# Tuning a nanobody against a MarR family regulator

The target is a MarR family winged helix-turn-helix transcriptional regulator from Devosiaceae.

Target sequence: MSNSMSALRRLIRANLLFIDHQREINAALMNTFLGVATYCNDPDIKDPLSIKELAKRLDLAPSTVSRHLRYLGHWQRKGVPGMGLVETMRSPHDDRAKHVRLTPEGEALLVRLMRILD

Starting nanobody: EVQLVESGGGLVQPGGSLRLSCTASGMGFRIVAMGWYRQAPGNQRELAATIFRNGEIEYADSVKGRFTISRDKNTVYLQMNSLKPEDTAVYYCHLIISRYYRKFEQYWGQGTQVTVSS

Modelled complex:
Amino acid sequence: MSNSMSALRRLIRANLLFIDHQREINAALMNTFLGVATYCNDPDIKDPLSIKELAKRLDLAPSTVSRHLRYLGHWQRKGVPGMGLVETMRSPHDDRAKHVRLTPEGEALLVRLMRILD
Amino acid sequence: EVQLVESGGGLVQPGGSLRLSCTASGMGFRIVAMGWYRQAPGNQRELAATIFRNGEIEYADSVKGRFTISRDKNTVYLQMNSLKPEDTAVYYCHLIISRYYRKFEQYWGQGTQVTVSS
């Protein structure tokens, strides 16, 4: 029982880290960030996951993931800053392919989350 | 292969100062975070200070204002001033790295003893 309550407290603290970045963040947007951290940095993947493949793993529509990546990225839309936690870059093996990685700000958030959940 | 080399520990009187250093060696990675954890006998290892790739710094409350962390490329330094007997511990360099398309990896130094005693 105490281990279960400790886990719930850790989850609360993890959620508060996201809320500190965005007061009205929702679970799907949080999962898109976690999906980038988990699946787009996988050392066993030579080609990064496409947005379509990331969306499939998250059980979200690709359009939803694209919108989330804008919110998490540098710009939500022209003139409106995003959270600055992720960035899109072109694949070194295919100029038309794009992939997503964490920014240094996203890396810091992930480290803090991992410390809480450890 | 990633290796950490620590130095700078020792015995010091209360009110004294020590400077720890830690150098990460190896190829093919980006440093996400570097810092120091400490462990006194019978206690859990605890964070003392971390510096992130984005420049953010975190200190444990017990060391704020007395310890200063800084980084130059692959070397992190911890300047410890106004040392107290409760700062006595083994200090472990902690490194978090990423490689392109890889998960974060953690590495620990072998530890350096800091003893604050009359």

All structures and outcomes here are computed predictions, and none has been measured in the lab.

## Design 1

The nanobody takes p.Arg53Ile + p.Tyr101Leu. In CDR2, Arg53 rests on target Pro104 and forms a salt bridge with target Glu107. In CDR3, Tyr101 shares a backbone hydrogen bond with target Asp42.

The design ranks far worse than the starting sequence, which remains the incumbent. No reliable binding pose emerges, so contacts cannot show which mutation is responsible.

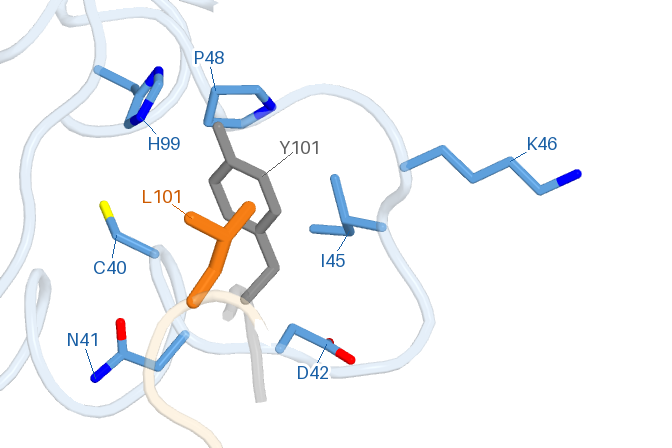
p.Tyr101Leu overlaid on the earlier pose near target Asn41, Asp42 and Ile45, with the old side chain gray, the new one orange and target residues blue. These views use one predicted model apiece and draw its polar contacts as dashes; the text follows the consensus of the predictions, so the two can differ.

## Design 2

Next is p.Arg30Gln + p.Asn54Trp. CDR1's Arg30 pairs with target Glu107, close to the like charge of target Arg101, while CDR2's Asn54 lies against target Pro104.

This ranks far worse, with no dependable placement. Tryptophan may be too bulky here, though the lost charge could also matter.

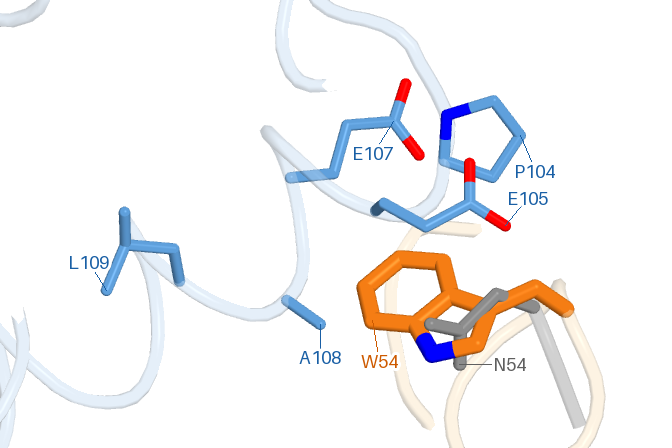
p.Asn54Trp on the earlier pose, near target Pro104, Glu105 and Ala108.

## Design 3

This design combines p.Glu56Asp + p.Tyr101Ser + p.Arg102Lys + p.Phe104Leu. CDR2's Glu56 pairs with target Arg112. In CDR3, Tyr101 and Arg102 bond to the target backbone at Asp42 and Asn41, and Phe104 covers target Glu107, Leu110 and Val111.

It ranks about the same, so the incumbent stays. Asp56 keeps the salt bridge but approaches the like charge of target Glu105. Ser101 loses its backbone bond, Lys102 bonds to the backbone of target Tyr39, and Leu104 retains only target Leu110. These CDR3 contacts seem adaptable.

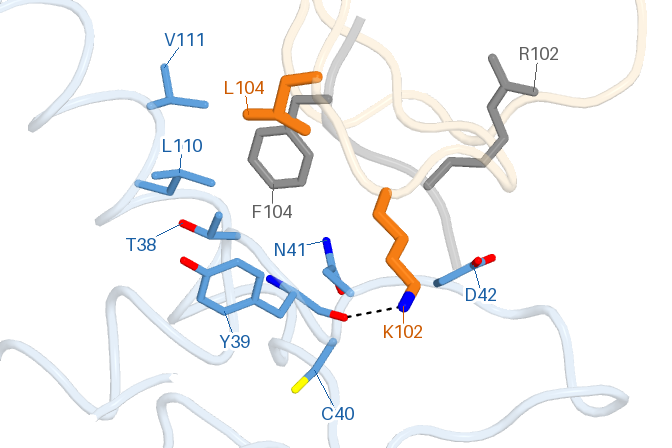
p.Arg102Lys + p.Phe104Leu with target Tyr39, Asp42 and Leu110.

## Design 4

With p.Asn54Leu + p.Tyr101Asn, the residues touching target Pro104 and Asp42 change together.

The result ranks far worse and lacks a credible pose. As in design 2, a larger hydrophobic residue may fit binder position 54 poorly, although neither design isolates it.

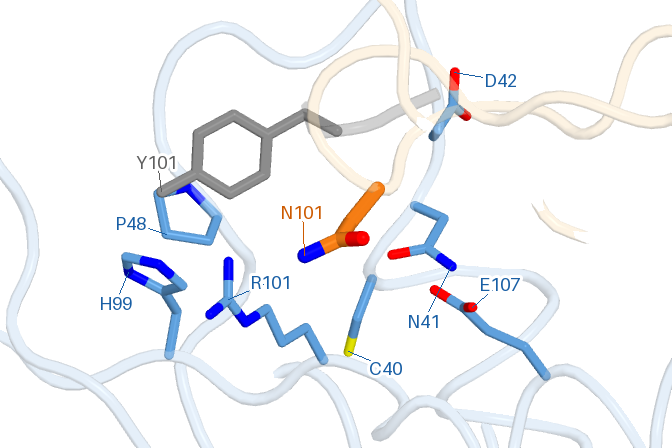
p.Tyr101Asn on the earlier pose, near target Cys40, Asn41 and Asp42.

## Design 5

In p.Arg53Leu + p.Phe104Tyr, both original residues contact target Glu107, one by charge and one by packing.

The ranking is essentially unchanged. Leu53 gives up the salt bridge but still leans on target Pro104, while Tyr104 hydrogen-bonds to target Glu107. Either that salt bridge is dispensable or the new bond compensates.

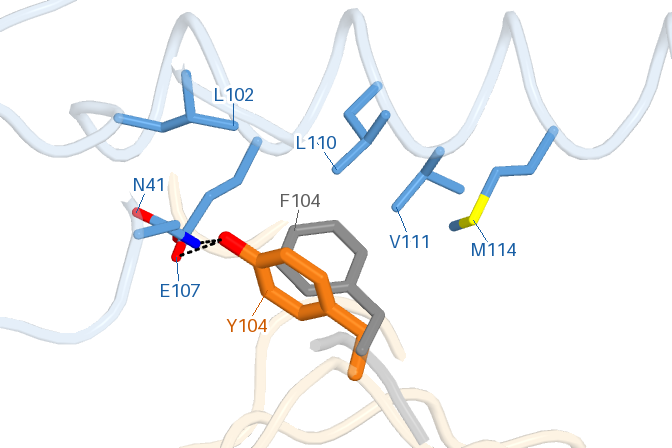
p.Phe104Tyr among target Asn41, Glu107 and Leu110.

## Design 6

Here we have p.Asn54Ser + p.Tyr101Gly + p.Lys103Pro + p.Phe104Leu. CDR3's Lys103 only grazes target Asn41, while the others meet target Pro104, Asp42 and the patch around Leu110.

This ranks level with the incumbent. Ser54 keeps target Pro104, suggesting that a small polar residue suffices. Gly101 and Pro103 make little or no contact, and Leu104 holds target Leu110.

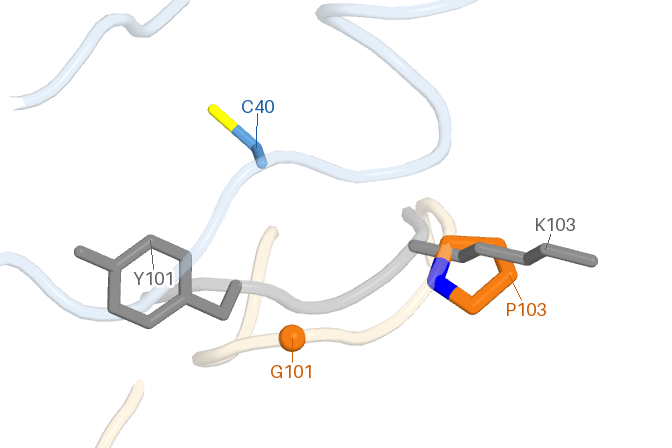
p.Tyr101Gly + p.Lys103Pro near target Cys40, with the old binder overlaid on the new pose.

## Design 7

The mutations are p.Phe52Leu + p.Arg53Gln + p.Tyr101Thr + p.Phe104Ala. CDR2's Phe52 spans target Ala108, Val111 and Arg112. Arg53 and Phe104 meet the same helix, and Tyr101 meets the target's Asp42 loop.

It ranks far worse and cannot be placed confidently. Shrinking both phenylalanines plausibly removes too much helix packing, but four simultaneous changes blur the cause.

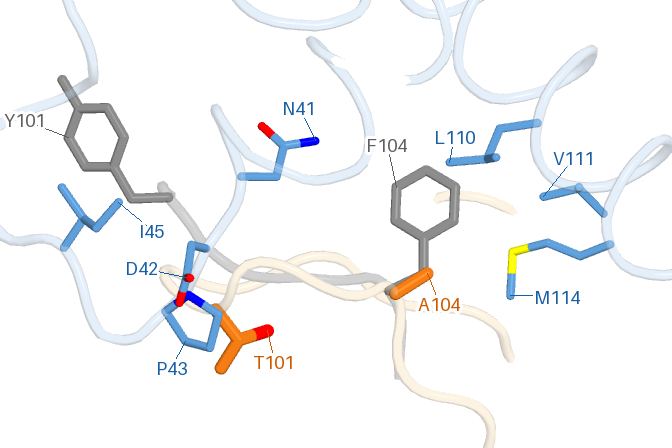
p.Tyr101Thr + p.Phe104Ala on the earlier pose, near target Asp42, Leu110 and Val111.

## Design 8

Now consider p.Val32Ile + p.Ile96Arg + p.Tyr100Val + p.Tyr101Leu. CDR1's Val32 touches target Glu107, and CDR3's Ile96 touches target Val111. Tyr100, beside the backbone-bonded Tyr101, has no steady partner.

The ranking hardly moves. Ile32, Ala33 and Arg96 all meet target Val111, and Arg96 also reaches target Met114. Leu101 disengages and Phe104 leaves target Glu107 and Val111, so gains and losses may cancel.

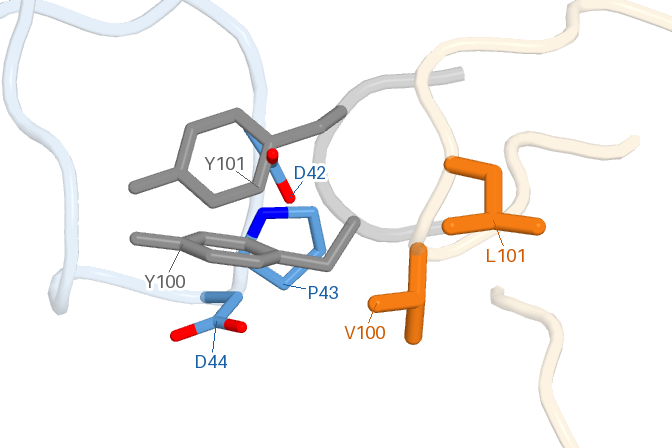
p.Tyr100Val + p.Tyr101Leu near target Asp42, Pro43 and Asp44, with the old binder overlaid on the new pose.

## Design 9

The pair p.Val32Ile + p.Arg102Gly alters the valine against target Glu107 and the arginine that bonds to target Asn41 and rests on target Pro43.

It ties, roughly, with the incumbent. Ile32 keeps its contact while Gly102 merely brushes target Asn41, suggesting that Arg102 contributes little.

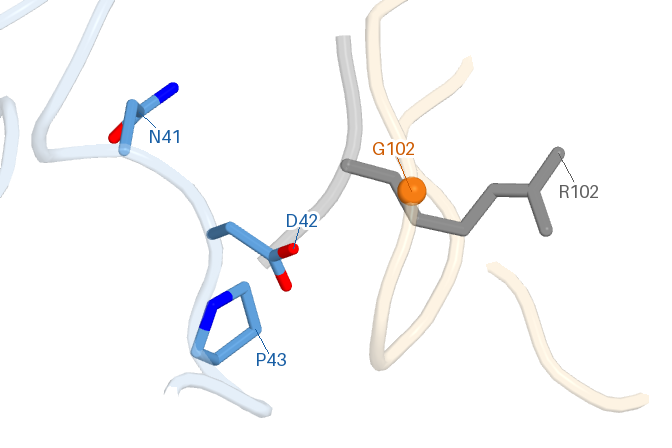
p.Arg102Gly beside target Asn41, Asp42 and Pro43.

## Design 10

This one carries p.Phe52Glu + p.Glu58Leu + p.Tyr101Phe + p.Phe104Val. CDR2's Glu58 bridges target Arg112 and Arg115, both phenylalanines touch target Val111, and Tyr101 bonds to target Asp42.

It ranks far worse, without a trustworthy pose. Likely liabilities include putting a charge on a hydrophobic patch and removing the acid that faces the target's arginines.

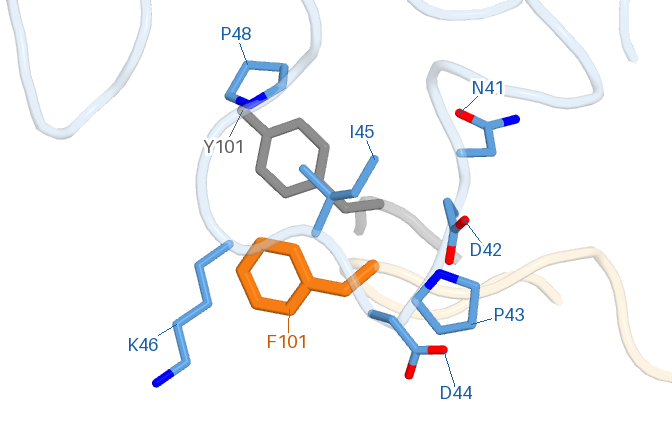
p.Tyr101Phe on the earlier pose, near target Asp42, Pro43 and Ile45.

## Design 11

In p.Lys103Pro + p.Phe104Leu, the lysine skimming target Asn41 changes along with the ring covering target Glu107, Leu110 and Val111.

The design ranks about the same. Pro103 settles against target Asn41, Asp42 and Pro43, perhaps offsetting the reduced reach of Leu104, which keeps only target Leu110.

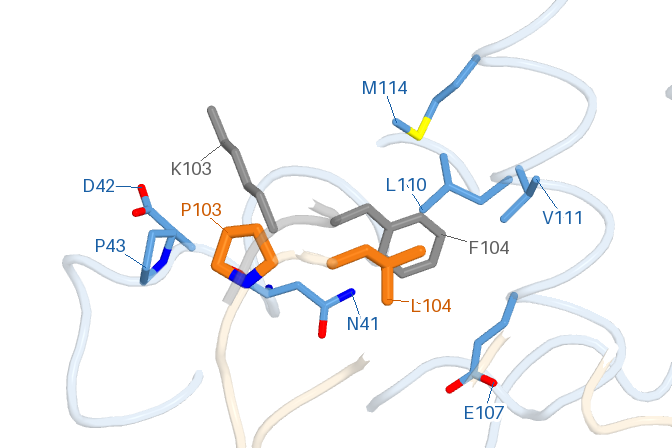
p.Lys103Pro + p.Phe104Leu with target Asn41, Pro43 and Leu110.

## Design 12

The set is p.Phe52Tyr + p.Ile96Val + p.Tyr100Pro + p.Tyr101Gly. Phe52 and Ile96 share target Val111, Tyr100 has no stable contact, and Tyr101 bonds to target Asp42.

This ranks far better and becomes the incumbent. Tyr52 preserves the ring's packing and adds a hydrogen bond to target Arg115. Val96 keeps target Val111, while Pro100 and Gly101 only skim the target loop.

Elsewhere, Ala33 gains target Val111, framework Tyr37 gains target Arg115, and Phe104 trades target Val111 for target Leu102. The added hydroxyl and smaller valine may seat the helix more snugly, though no single mutation is isolated.

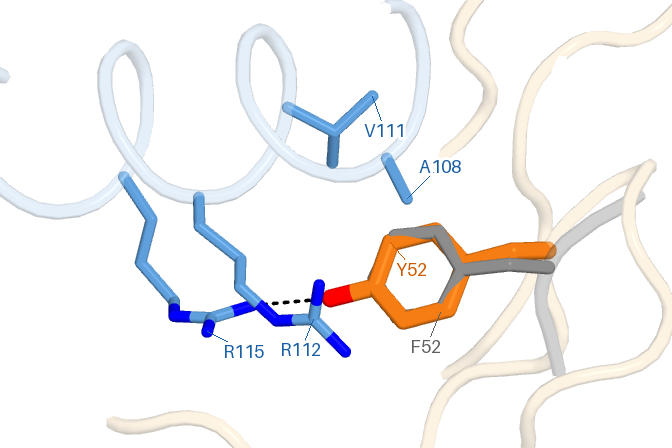
p.Phe52Tyr against target Ala108, Val111, Arg112 and Arg115.

## Design 13

On that background come p.Ser98Lys + p.Lys103Pro, both in CDR3. Ser98 lightly touches target Asp42, and Lys103 grazes target Thr38 and Asn41.

The pair ranks better and is carried forward. Lys98 scarcely reaches target Cys40 and Pro103 has no steady partner, so contacts do not explain the gain. An effect on loop shape is possible, although Pro103 brought no net benefit in designs 6 and 11.

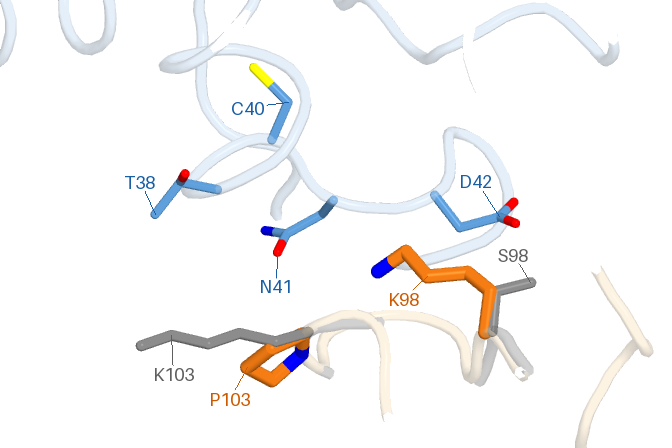
p.Ser98Lys + p.Lys103Pro near target Thr38, Cys40, Asn41 and Asp42.

## Design 14

Next come p.Arg30Asn + p.Arg53Asp. In the incumbent, both arginines pair with target Glu107, and Arg30 also pairs with target Asp42.

The design ranks far worse, with no convincing pose. Removing two positive charges and adding an acid probably clashes with this acidic patch.

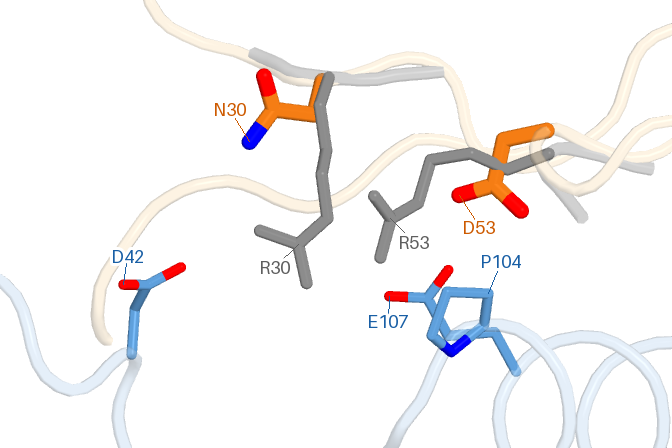
p.Arg30Asn + p.Arg53Asp on the earlier pose, near target Asp42, Pro104 and Glu107.

## Design 15

With p.Tyr52Phe + p.Val96Ile, two positions return to their starting residues. Tyr52 and Val96 both touch target Val111, and Tyr52 bonds to target Arg115.

This ranks far worse. Both positions keep their packing, but the hydrogen bond disappears. Tyr37 also loses target Arg115, and Gln106 loses target Met114 and Asp118. The pair evidently matters, perhaps by positioning this end of the helix, but their individual shares remain unknown.

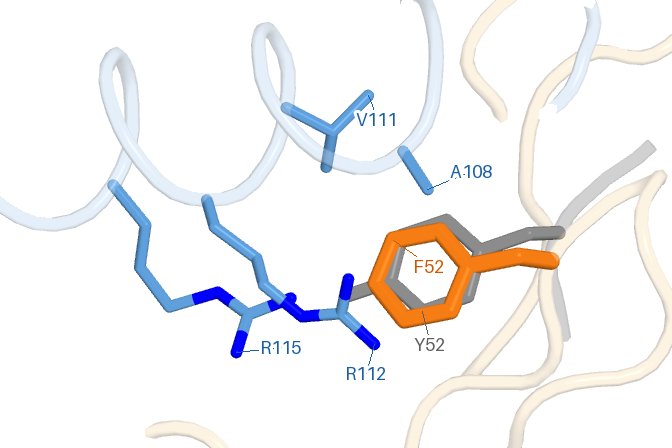
p.Tyr52Phe beside target Val111, Arg112 and Arg115.

## Design 16

The mutations p.Glu58Lys + p.Gly101Asp replace the acid bridging target Arg112 and Arg115 and a glycine that brushes target Asn41 and Ile45.

The outcome is a far worse ranking. Lys58 finds no stable partner, Tyr52 and Leu47 lose target Arg115, and Arg53 slips off target Pro104. New contacts, from Asp101 to target Ile45 and from His94 and Trp108 to target Arg115, do not compensate. Repulsion between Lys58 and the target's arginines is a likely cause.

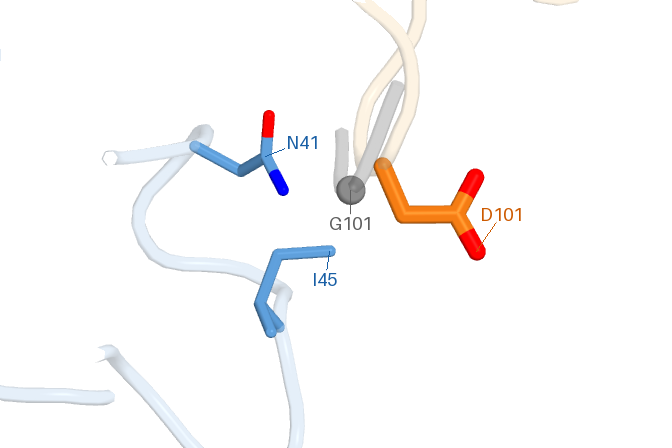
p.Gly101Asp with target Asn41 and Ile45.

## Design 17

This design makes p.Tyr52Arg + p.Arg53Lys + p.Glu56Tyr + p.Pro100Phe. The three CDR2 residues line the target helix from Pro104 to Arg115, while Pro100 skims target Asp42 and Ile45.

It ranks far worse and yields no reliable complex. Adding a positive charge and removing an acid near target Arg112 may both hurt.

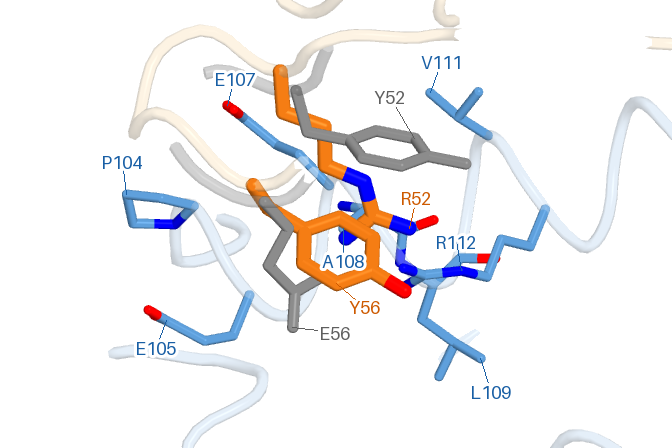
p.Tyr52Arg + p.Glu56Tyr on the earlier pose, near target Ala108, Val111 and Arg112.

## Design 18

Here the changes are p.Arg30Asn + p.Thr50Asn + p.Pro100Arg + p.Gly101Ser. Arg30 bridges target Asp42 and Glu107. CDR2's Thr50 just reaches target Arg115, and the other two graze the target loop around Ile45.

Against the incumbent, it ranks far worse. Asn30 disengages, the other new residues make only glancing contacts, and Arg53 leaves target Pro104. Losing Arg30's salt bridges is a plausible cause, consistent with designs 2 and 14.

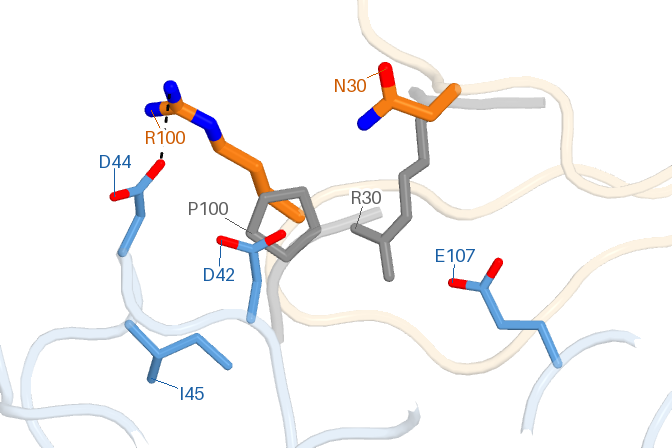
p.Arg30Asn + p.Pro100Arg with target Asp42, Asp44, Ile45 and Glu107.

## Design 19

The combination is p.Tyr52Lys + p.Lys98Tyr + p.Pro100Tyr + p.Gly101Lys. Tyr52 lies on the target helix and bonds to its Arg115, while the others lightly touch the target loop between Cys40 and Ile45.

It ranks far worse, and its placement is uncertain. Lys52 probably sacrifices ring packing while facing like charges, though the altered CDR3 may contribute.

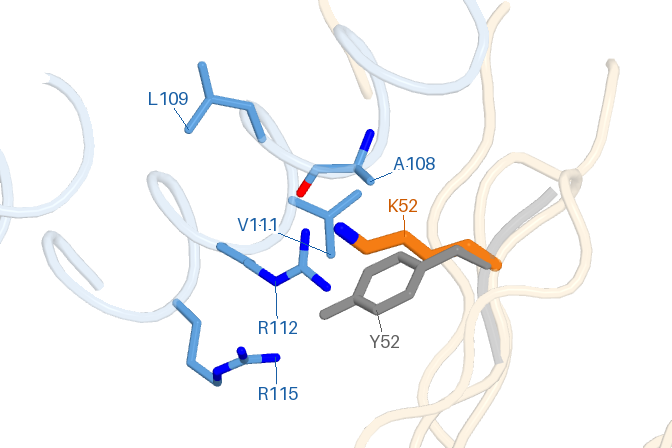
p.Tyr52Lys on the earlier pose, near target Val111, Arg112 and Arg115.

## The overall best design

Design 13 ranks far better than the start, with a moderately confident predicted interface. It carries p.Phe52Tyr + p.Ile96Val + p.Ser98Lys + p.Tyr100Pro + p.Tyr101Gly + p.Lys103Pro.

Final sequence: EVQLVESGGGLVQPGGSLRLSCTASGMGFRIVAMGWYRQAPGNQRELAATIYRNGEIEYADSVKGRFTISRDKNTVYLQMNSLKPEDTAVYYCHLVIKRPGRPFEQYWGQGTQVTVSS

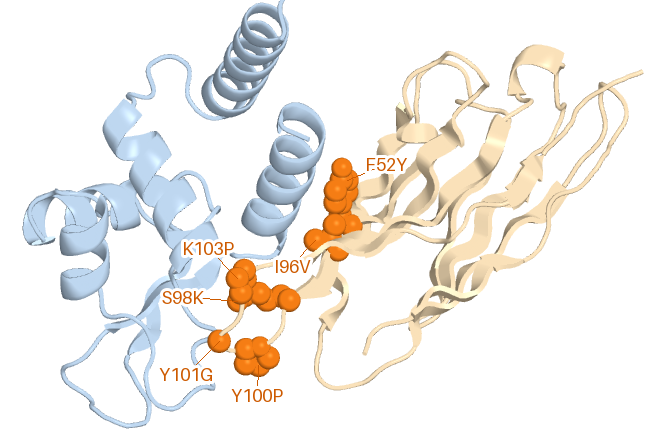
The final complex, with the target pale blue, the binder pale orange and side chains that differ from the start as orange spheres.

## What this target wants from a binder

The predictions favor a binder that covers the target helix from Pro104 to Arg115. Every design changes several residues, so preferences at single positions are inferences.

At the center, they favor Tyr52 together with the compact Val96. These join Ala33 around target Val111, while the tyrosine also bonds to target Arg115. Binder position 104 suits a sizeable side chain against target Leu110, with Phe, Leu and Tyr all tolerated.

On either side, they favor complementary charges. Arg30 and Arg53 face target Glu107, although Leu53 is tolerated alongside Tyr104. Acids at binder positions 56 and 58 face target Arg112, with Glu58 also reaching target Arg115. Framework Tyr37 and Leu47 support that same Arg115, and Gln106 extends the interface to target Met114 and Asp118.

Binder position 54 does best small and polar, while positions 100 to 103 accept varied residues and may matter more for shape than contact. The predictions disfavor combinations that put a charged or nonaromatic residue at binder position 52, add hydrophobic bulk at 54, remove Arg30 or replace the acid at 58.